Side-chain choices in a minibinder for an Hpt domain protein

The starting design is a 92-residue helical minibinder that lays its third helix against a largely helical face of the target, an Hpt domain protein from Rhodobacterales, with some support from its second helix. All structures and binding outcomes described here are computed, not measured.

Target sequence: MNRTFPIESALIAALDAGDFVRRHGNSLSELLHMIAGDCGLDLYCEAERLLDGLSPDPVGVGRAVREMRDLLADADAPADRYAAALRWHGARLTDLASRLPA

Starting binder sequence: PTFEEQVAALKEDAATLRAKIQAVKKATDEAELKALVKTLKADFDKFQAKADKLIKEIAKDGKQPALGEELRDLRQSVSQKHVAVLIEVRRR

Predicted complex (target, then binder):
Amino acid sequence: MNRTFPIESALIAALDAGDFVRRHGNSLSELLHMIAGDCGLDLYCEAERLLDGLSPDPVGVGRAVREMRDLLADADAPADRYAAALRWHGARLTDLASRLPA
Amino acid sequence: PTFEEQVAALKEDAATLRAKIQAVKKATDEAELKALVKTLKADFDKFQAKADKLIKEIAKDGKQPALGEELRDLRQSVSQKHVAVLIEVRRR
């Protein structure tokens, strides 16, 4: 069923963000913890709460996704093997953010 | 001590950390939980520092790449379990 309204595209993107966190949350949370310690974990847990339900607010989800993206983008990789994980997760979050309202 | 002996000692440290993670999961008293989490964080930091140093030494030596890979896998496994329990505590 095709829909032309931007609101429904944003809702689909918010559900996709939830699916991403569900599938990759272990690695994402580890990265955020390595980069920002307790602050990174607090951000992850807040984002997880916003994404966990079936009544997402795409603006709130967009903010959470962008905050995680920005934290990963500003970080120096703690080791060479984590640099690829940083880029991969950063790219996925950037793609999700582009589909969510500012 | 040899690289193999040092890795074996870190495996014992990892087992101790896993036991402490289980103690955190089982704790029901808030003051006990806070003390256990504080101790766990300190012990994990010590383990991570020792593992990171040994990973670098094995890599510099270059003669035992499989041992280095094994140690990297151990460090990652412990790190993932440590983060998982910290998230679980936040959810409580």
């Amino acid at each position: 069923m095709n829909r032309t309204f931007p609101i429904e595209s944003a809702l689909i993107a918010a559900l996709d963000a939830g699916d991403f966190v569900r599938r990759h949350g272990n690695s994402l949370s580890e990265l955020l913890h390595m980069i920002a310690g307790d602050c990174g974990l607090d951000l992850y847990c807040e984002a997880e709460r916003l994404l966990d339900g079936l009544s997402p607010d795409p603006v709130g989800v967009g903010r959470a996704v962008r905050e995680m993206r920005d934290l990963l983008a500003d970080a120096d990789a703690p080791a060479d093997r984590y640099a690829a994980a940083l880029r991969w997760h950063g790219a996925r979050l950037t793609d999700l953010a582009s589909r969510l309202p500012a | 001590p040899t690289f193999e002996e040092q890795v074996a000692a870190l495996k014992e440290d990892a087992a101790t950390l896993r036991a402490k993670i289980q103690a955190v999961k089982k704790a029901t008293d808030e003051a006990e939980l806070k003390a256990l989490v504080k101790t766990l964080k300190a012990d994990f930091d010590k383990f991570q520092a020792k593992a990171d140093k040994l990973i670098k030494e094995i890599a510099k030596d270059g003669k035992q790449p499989a041992l280095g890979e094994e140690l990297r896998d151990l460090r990652q496994s412990v790190s993932q379990k440590h983060v998982a329990v910290l998230i679980e505590v936040r959810r409580r």

Along binder helix 3, V83 rests against the target's S29 and H33, L86 against its L41, and I87 against its L41, Y44 and C45. Beside this patch lie the target's acidic D38, D42 and E48. Binder R90 forms salt bridges with D38 and D42, binder R91 pairs with E48, and binder K41 reaches from helix 2 to D38. Earlier in helix 3, S79 hydrogen-bonds to target E30, R72 leans on target R81, and R75 hydrogen-bonds to target Y82 while sitting near the like charge of R81.

Would the S79H variant be expected to bind less well than the starting design? Yes, much weaker binding is predicted. The binder's small serine on helix 3 offers its hydroxyl to target E30, and with histidine there the binder has no reliably predicted placement. The ring probably needs more room than this spot allows. The starting design stays.

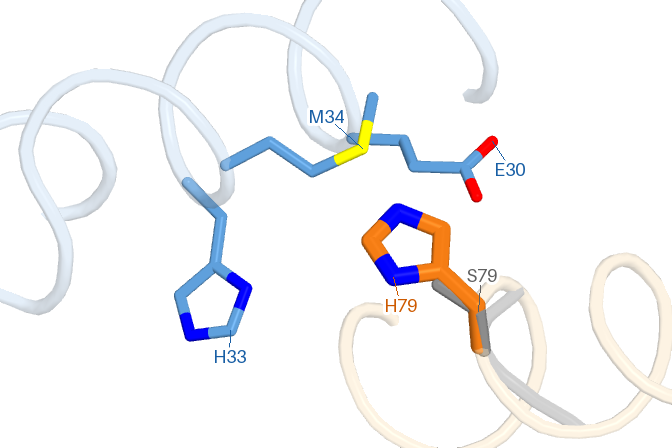
S79H laid onto the earlier design's pose, with the old side chain in gray, the new one in orange and target residues E30, H33 and M34 in blue. Dashes in these pictures mark polar contacts in a single prediction; a bond that most other predictions lack is treated as absent in the text.

Is tighter or looser binding predicted after R72G? Much tighter. Binder R72, on helix 3, lies against target R81, whereas glycine hardly reaches it. The neighboring binder residue D73 now forms a salt bridge with R81, and binder R75 no longer sits close to that positive charge. Farther along, binder S79 settles against target E30 and binder Q80 gains a hydrogen bond to it. Removing a bulky, positive side chain seems to let R81 find an acidic partner and the helix seat more closely, outweighing glycine's usual cost to a helix. R72G is carried forward in the best design so far.

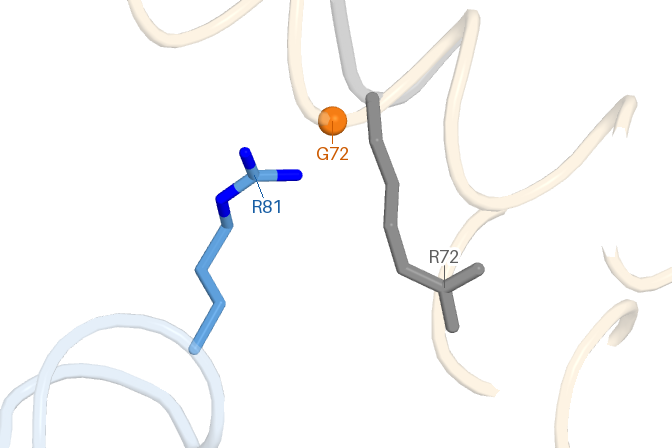
R72G on the binder, shown with target R81.

Predicted gain, loss or no change from K41I? A large loss. Lysine on binder helix 2 makes a salt bridge with target D38, and the isoleucine variant yields no dependable model of the complex. A short, branched hydrocarbon has neither the reach nor the charge to serve that aspartate, which may account for the result. K41 is retained.

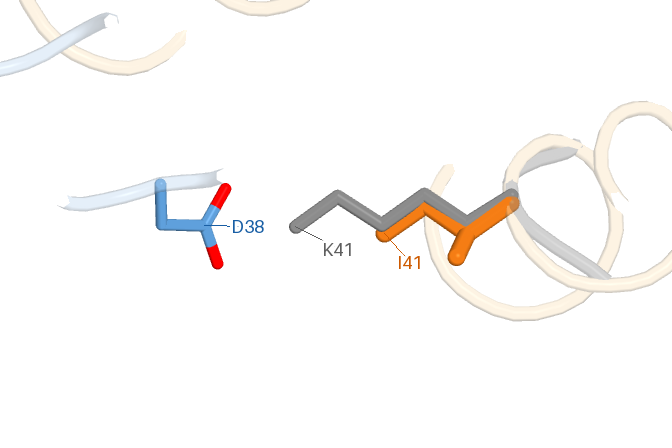
K41I superimposed on the earlier design's pose, with target D38.

Is the I87F variant expected to be worse at binding than the best design so far? Yes, far worse. I87, on binder helix 3, nestles among target L41, Y44 and C45. Phenylalanine is also hydrophobic, yet it leaves the binder's position uncertain. The likely lesson is that shape matters on this patch, and that a long, rigid ring cannot fit where a compact side chain does. Isoleucine stays.

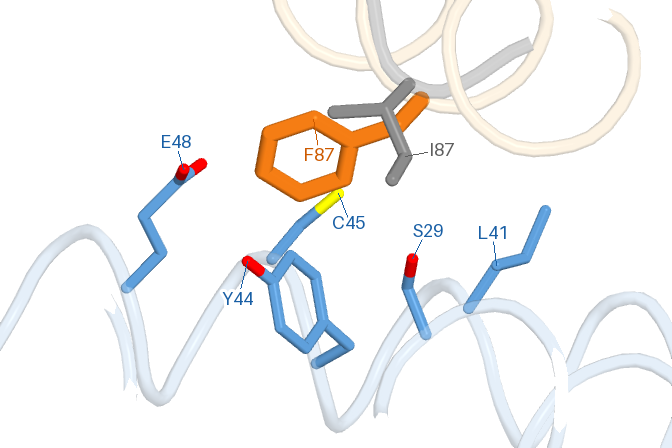
I87F laid onto the earlier design's pose, with target S29, L41, Y44, C45 and E48.

Would the binder be predicted to bind better or worse after K41N? Worse, apparently. Asparagine keeps this helix 2 position polar, but it makes no lasting contact with the target, and the salt bridge to target D38 is gone. Since both a hydrophobic and a neutral polar replacement fall short, lysine's length and positive charge appear to be what count. The substitution is dropped.

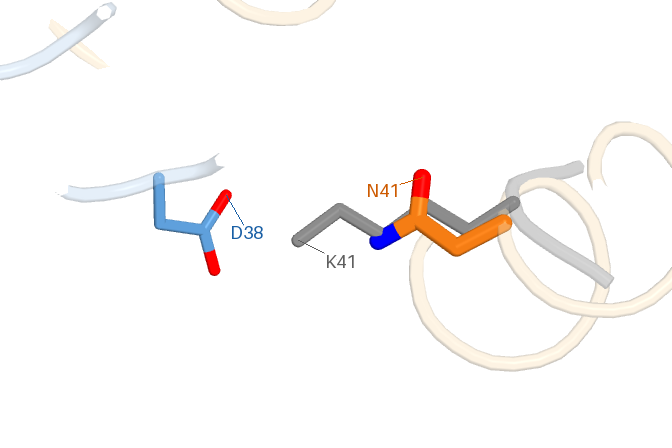
K41N on the binder, shown with target D38.

Would the S79D variant be expected to bind less well than the best design so far? Yes, far weaker binding is predicted. Serine on binder helix 3 both touches and hydrogen-bonds to target E30, while aspartate puts a negative charge beside that glutamate. The binder shifts, and its Q80 stops resting on E30. Repulsion is a plausible cause, and together with the histidine result it suggests a need for a small, neutral hydrogen-bond donor. S79 remains.

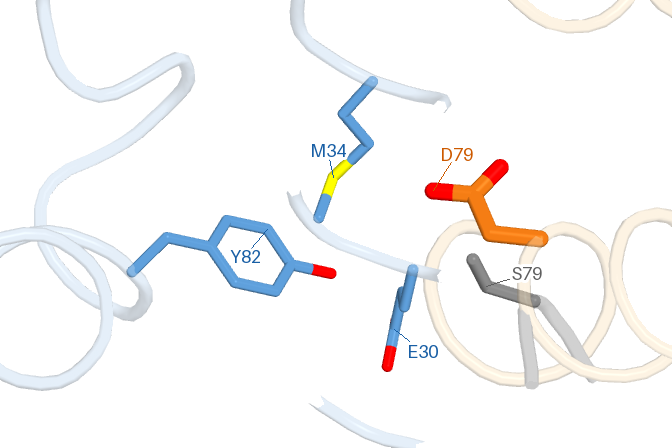
S79D on the binder, shown with target E30, M34 and Y82.

Tighter or looser predicted binding after L86H? Much looser. L86 on binder helix 3 meets target L41 in a simple hydrophobic contact, and with histidine no trustworthy arrangement of the two proteins emerges. A flat, polar ring is presumably a poor partner for the target's leucine. The binder keeps L86.

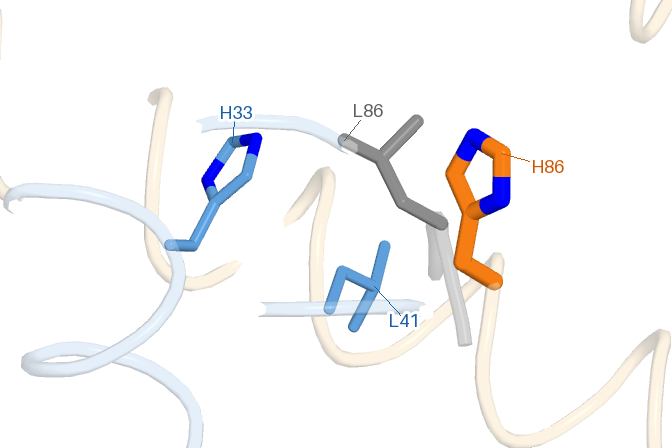
L86H on the binder, shown with target H33 and L41.

Should one expect a gain, a loss or no change from V83A? A large loss. In the best design so far, V83 on helix 3 fits against target S29, E30 and H33. Alanine favors helices and is only a little smaller, but the variant cannot be placed on the target with confidence. Valine's branches probably fill space that helps fix the helix in position, and V83 is kept.

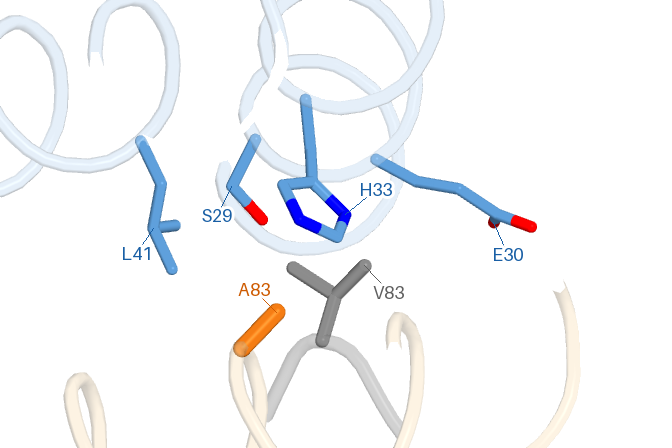
V83A on the binder, shown with target S29, E30, H33 and L41.

Is the R75Y variant predicted to be worse at binding than the best design so far? No, it is predicted to be better. With G72 in place, the arginine at this helix 3 position only grazes target E30, M34 and Y82. Tyrosine lies against M34 and Y82. An aromatic ring suits both methionine's flexible, sulfur-containing chain and another ring, so the gain likely comes from turning a loose approach into real packing. R75Y is carried forward with R72G.

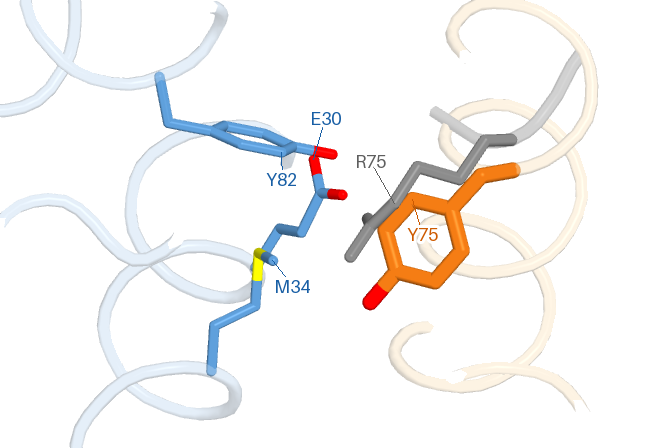
R75Y on the binder, shown with target E30, M34 and Y82.

Would modelled binding be better or worse after R90A? Worse. R90, near the end of binder helix 3, pairs its charged tip with target D38 and D42 and also lies along target L41 and C45. Alanine merely brushes C45. Elsewhere, binder F44 comes against target H33, while binder Q80 loses its packing with target E30. The new contact apparently cannot make up for an arginine that supplies both charge and surface, so R90 stays.

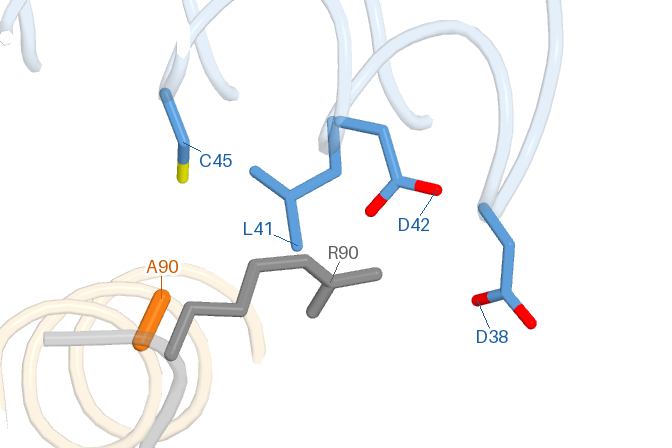
R90A on the binder, shown with target D38, L41, D42 and C45.

Would the V83E variant be expected to bind less well than the best design so far? Yes, much weaker binding is predicted. Valine's seat on helix 3, against target S29, E30 and H33, gives way to a complex too uncertain to interpret. Glutamate would bring a longer, negative side chain into close quarters beside E30. Considering alanine as well, the position seems to call for a nonpolar residue of about valine's size. The variant is set aside.

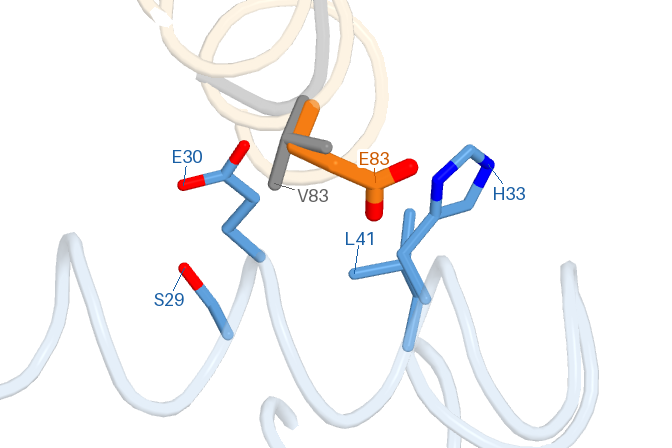
V83E superimposed on the earlier design's pose, with target S29, E30, H33 and L41.

Is binding computed to be tighter or looser after Q80F? Far looser. Q80 on binder helix 3 lies against target E30 and hydrogen-bonds to it, and the phenylalanine variant has no well-defined binding position. The ring cannot donate that hydrogen bond and would set hydrophobic bulk beside a carboxylate, either of which could contribute. Glutamine is retained.

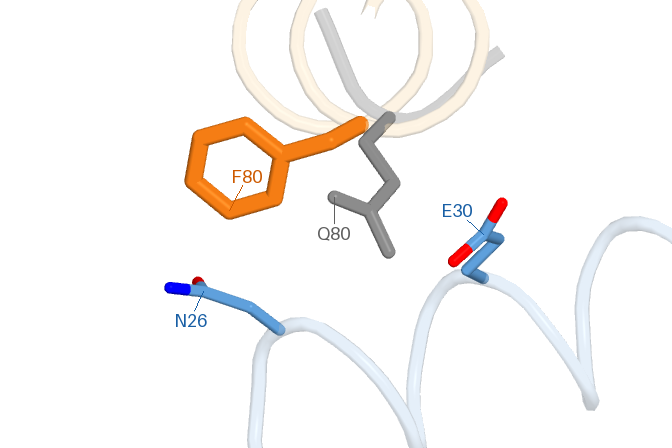
Q80F on the binder, shown with target N26 and E30.

Gain, loss or no change in predicted binding from L86N? A large loss. Unlike leucine, asparagine on binder helix 3 keeps no hold on target L41 or any other target residue. The effects spread, as binder K41 loses its salt bridge with target D38 and binder Q80 its packing with target E30. With histidine also faring badly, the hydrophobic contact at 86 appears to steady the wider interface. L86 stays.

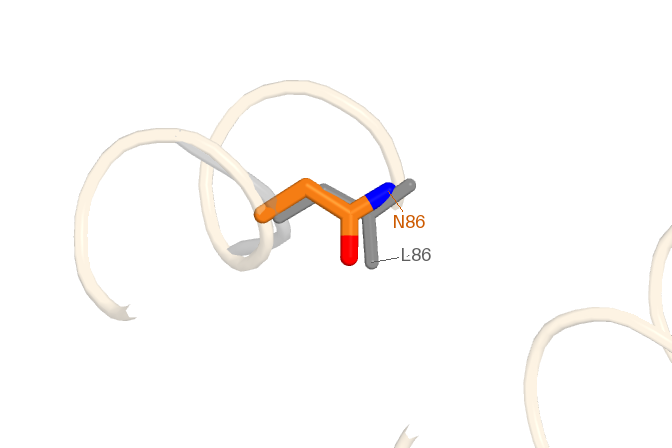
L86N with the old binder laid onto the new pose and no target residue near enough to be drawn.

Is the A31D variant expected to be worse at binding than the best design so far? No, the two are predicted to be comparable. Position 31 is on binder helix 2, and neither alanine nor aspartate there makes a persistent contact with the target. The added charge probably lies too far away to matter. The substitution is not carried forward.

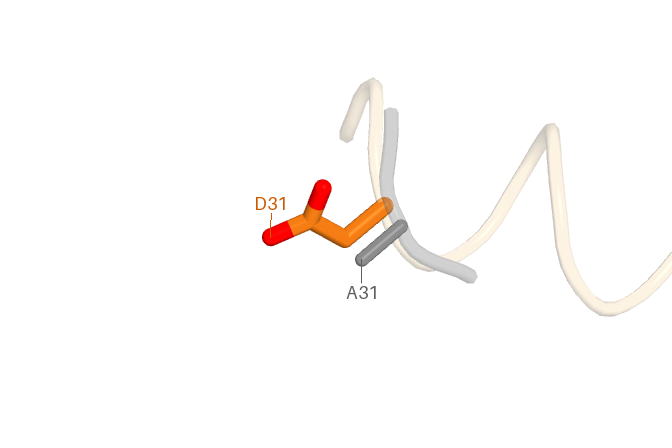
A31D on the binder, with no target residue close enough to appear.

Would the binder be expected to bind better or worse after Q80K? Worse, it seems. Lysine on helix 3 might look like a natural partner for target E30, but it only skims that residue, whereas glutamine both lies against it and hydrogen-bonds to it. As with phenylalanine, the likely cost is the loss of a well-placed amide, and an opposite charge does not by itself ensure a salt bridge. Q80 remains.

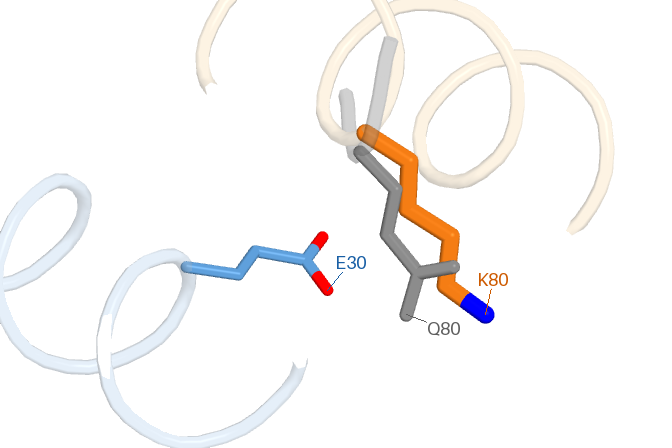
Q80K on the binder, shown with target E30.

Would the D52L variant be expected to bind less well than the best design so far? No, better binding is predicted. Aspartate on binder helix 2 has no stable partner on the target, while leucine reaches target M34, which binder Y75 already touches. Binder F44 also comes to rest on target H33. The leucine plausibly extends the hydrophobic cover around M34 and gives helix 2 a larger share of the interface. D52L joins R72G and R75Y.

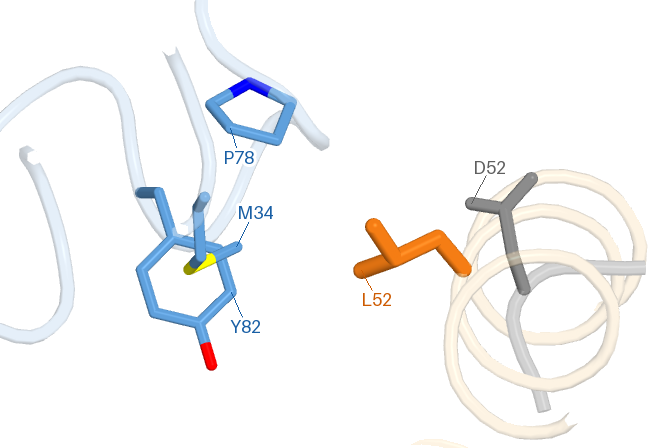
D52L on the binder, shown with target M34, P78 and Y82.

Tighter or looser modelled binding after Q48V? Looser. Q48 on binder helix 2 lightly touches target H33 and M34, and valine makes no consistent contact. Binder S79 also loses its packing against target E30. Such light contacts do not fully explain the result, though valine's shorter reach and lower helix preference may alter how the binder sits. Q48 is kept.

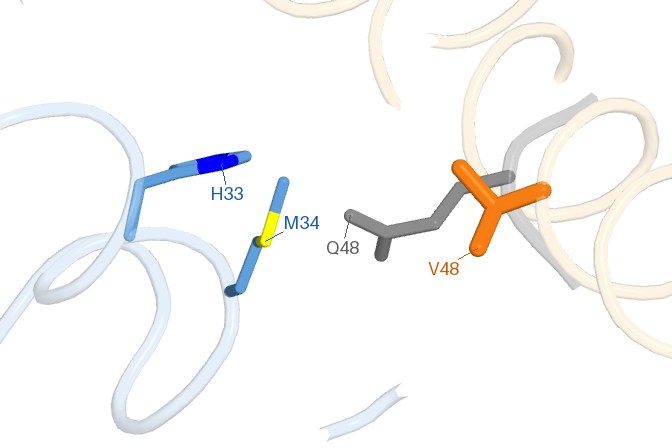
Q48V on the binder, shown with target H33 and M34.

The best design overall is D52L/R72G/R75Y. It is predicted to bind far better than the starting design, and its interface is modelled with confidence.

Final binder sequence: PTFEEQVAALKEDAATLRAKIQAVKKATDEAELKALVKTLKADFDKFQAKALKLIKEIAKDGKQPALGEELGDLYQSVSQKHVAVLIEVRRR

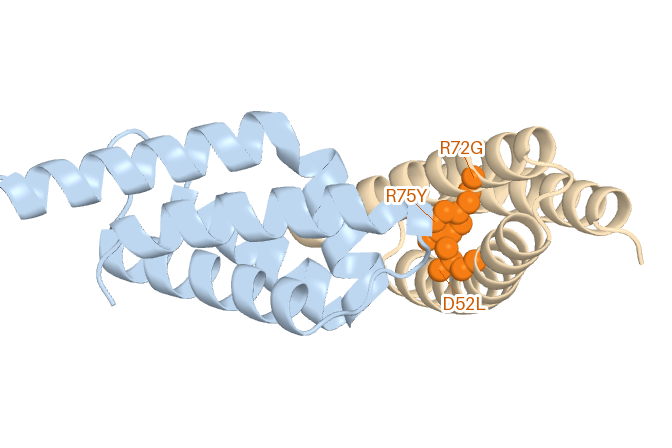
The whole final complex, with the target in pale blue, the binder in pale orange and the D52L/R72G/R75Y substitutions as orange spheres.

The predictions favor a binder whose third helix carries closely fitted hydrophobic side chains: V83 against target S29, E30 and H33, L86 against target L41, and I87 against target L41, Y44 and C45. Long, positive residues belong around them, with K41 and R90 meeting target D38, R90 also meeting target D42, and R91, which no variant tests, meeting target E48. Target E30 is best served by neutral hydrogen-bond donors, the binder's small S79 and longer Q80.

Toward the other end of the site, the predictions favor an aromatic residue at binder position 75 for target M34 and Y82, leucine at 52 for M34, and glycine at 72, which appears to leave binder D73 free to pair with target R81. Helix 2 does better with glutamine than valine at 48, and it also sets F44 against target H33 and K56 against target A79, though neither of these is varied. What the predictions disfavor is like charge beside target E30 or R81, rings at binder positions 79, 80 or 87, lysine at 80, a smaller or charged residue at 83, a polar one at 86, and the removal of the salt bridges from 41 and 90.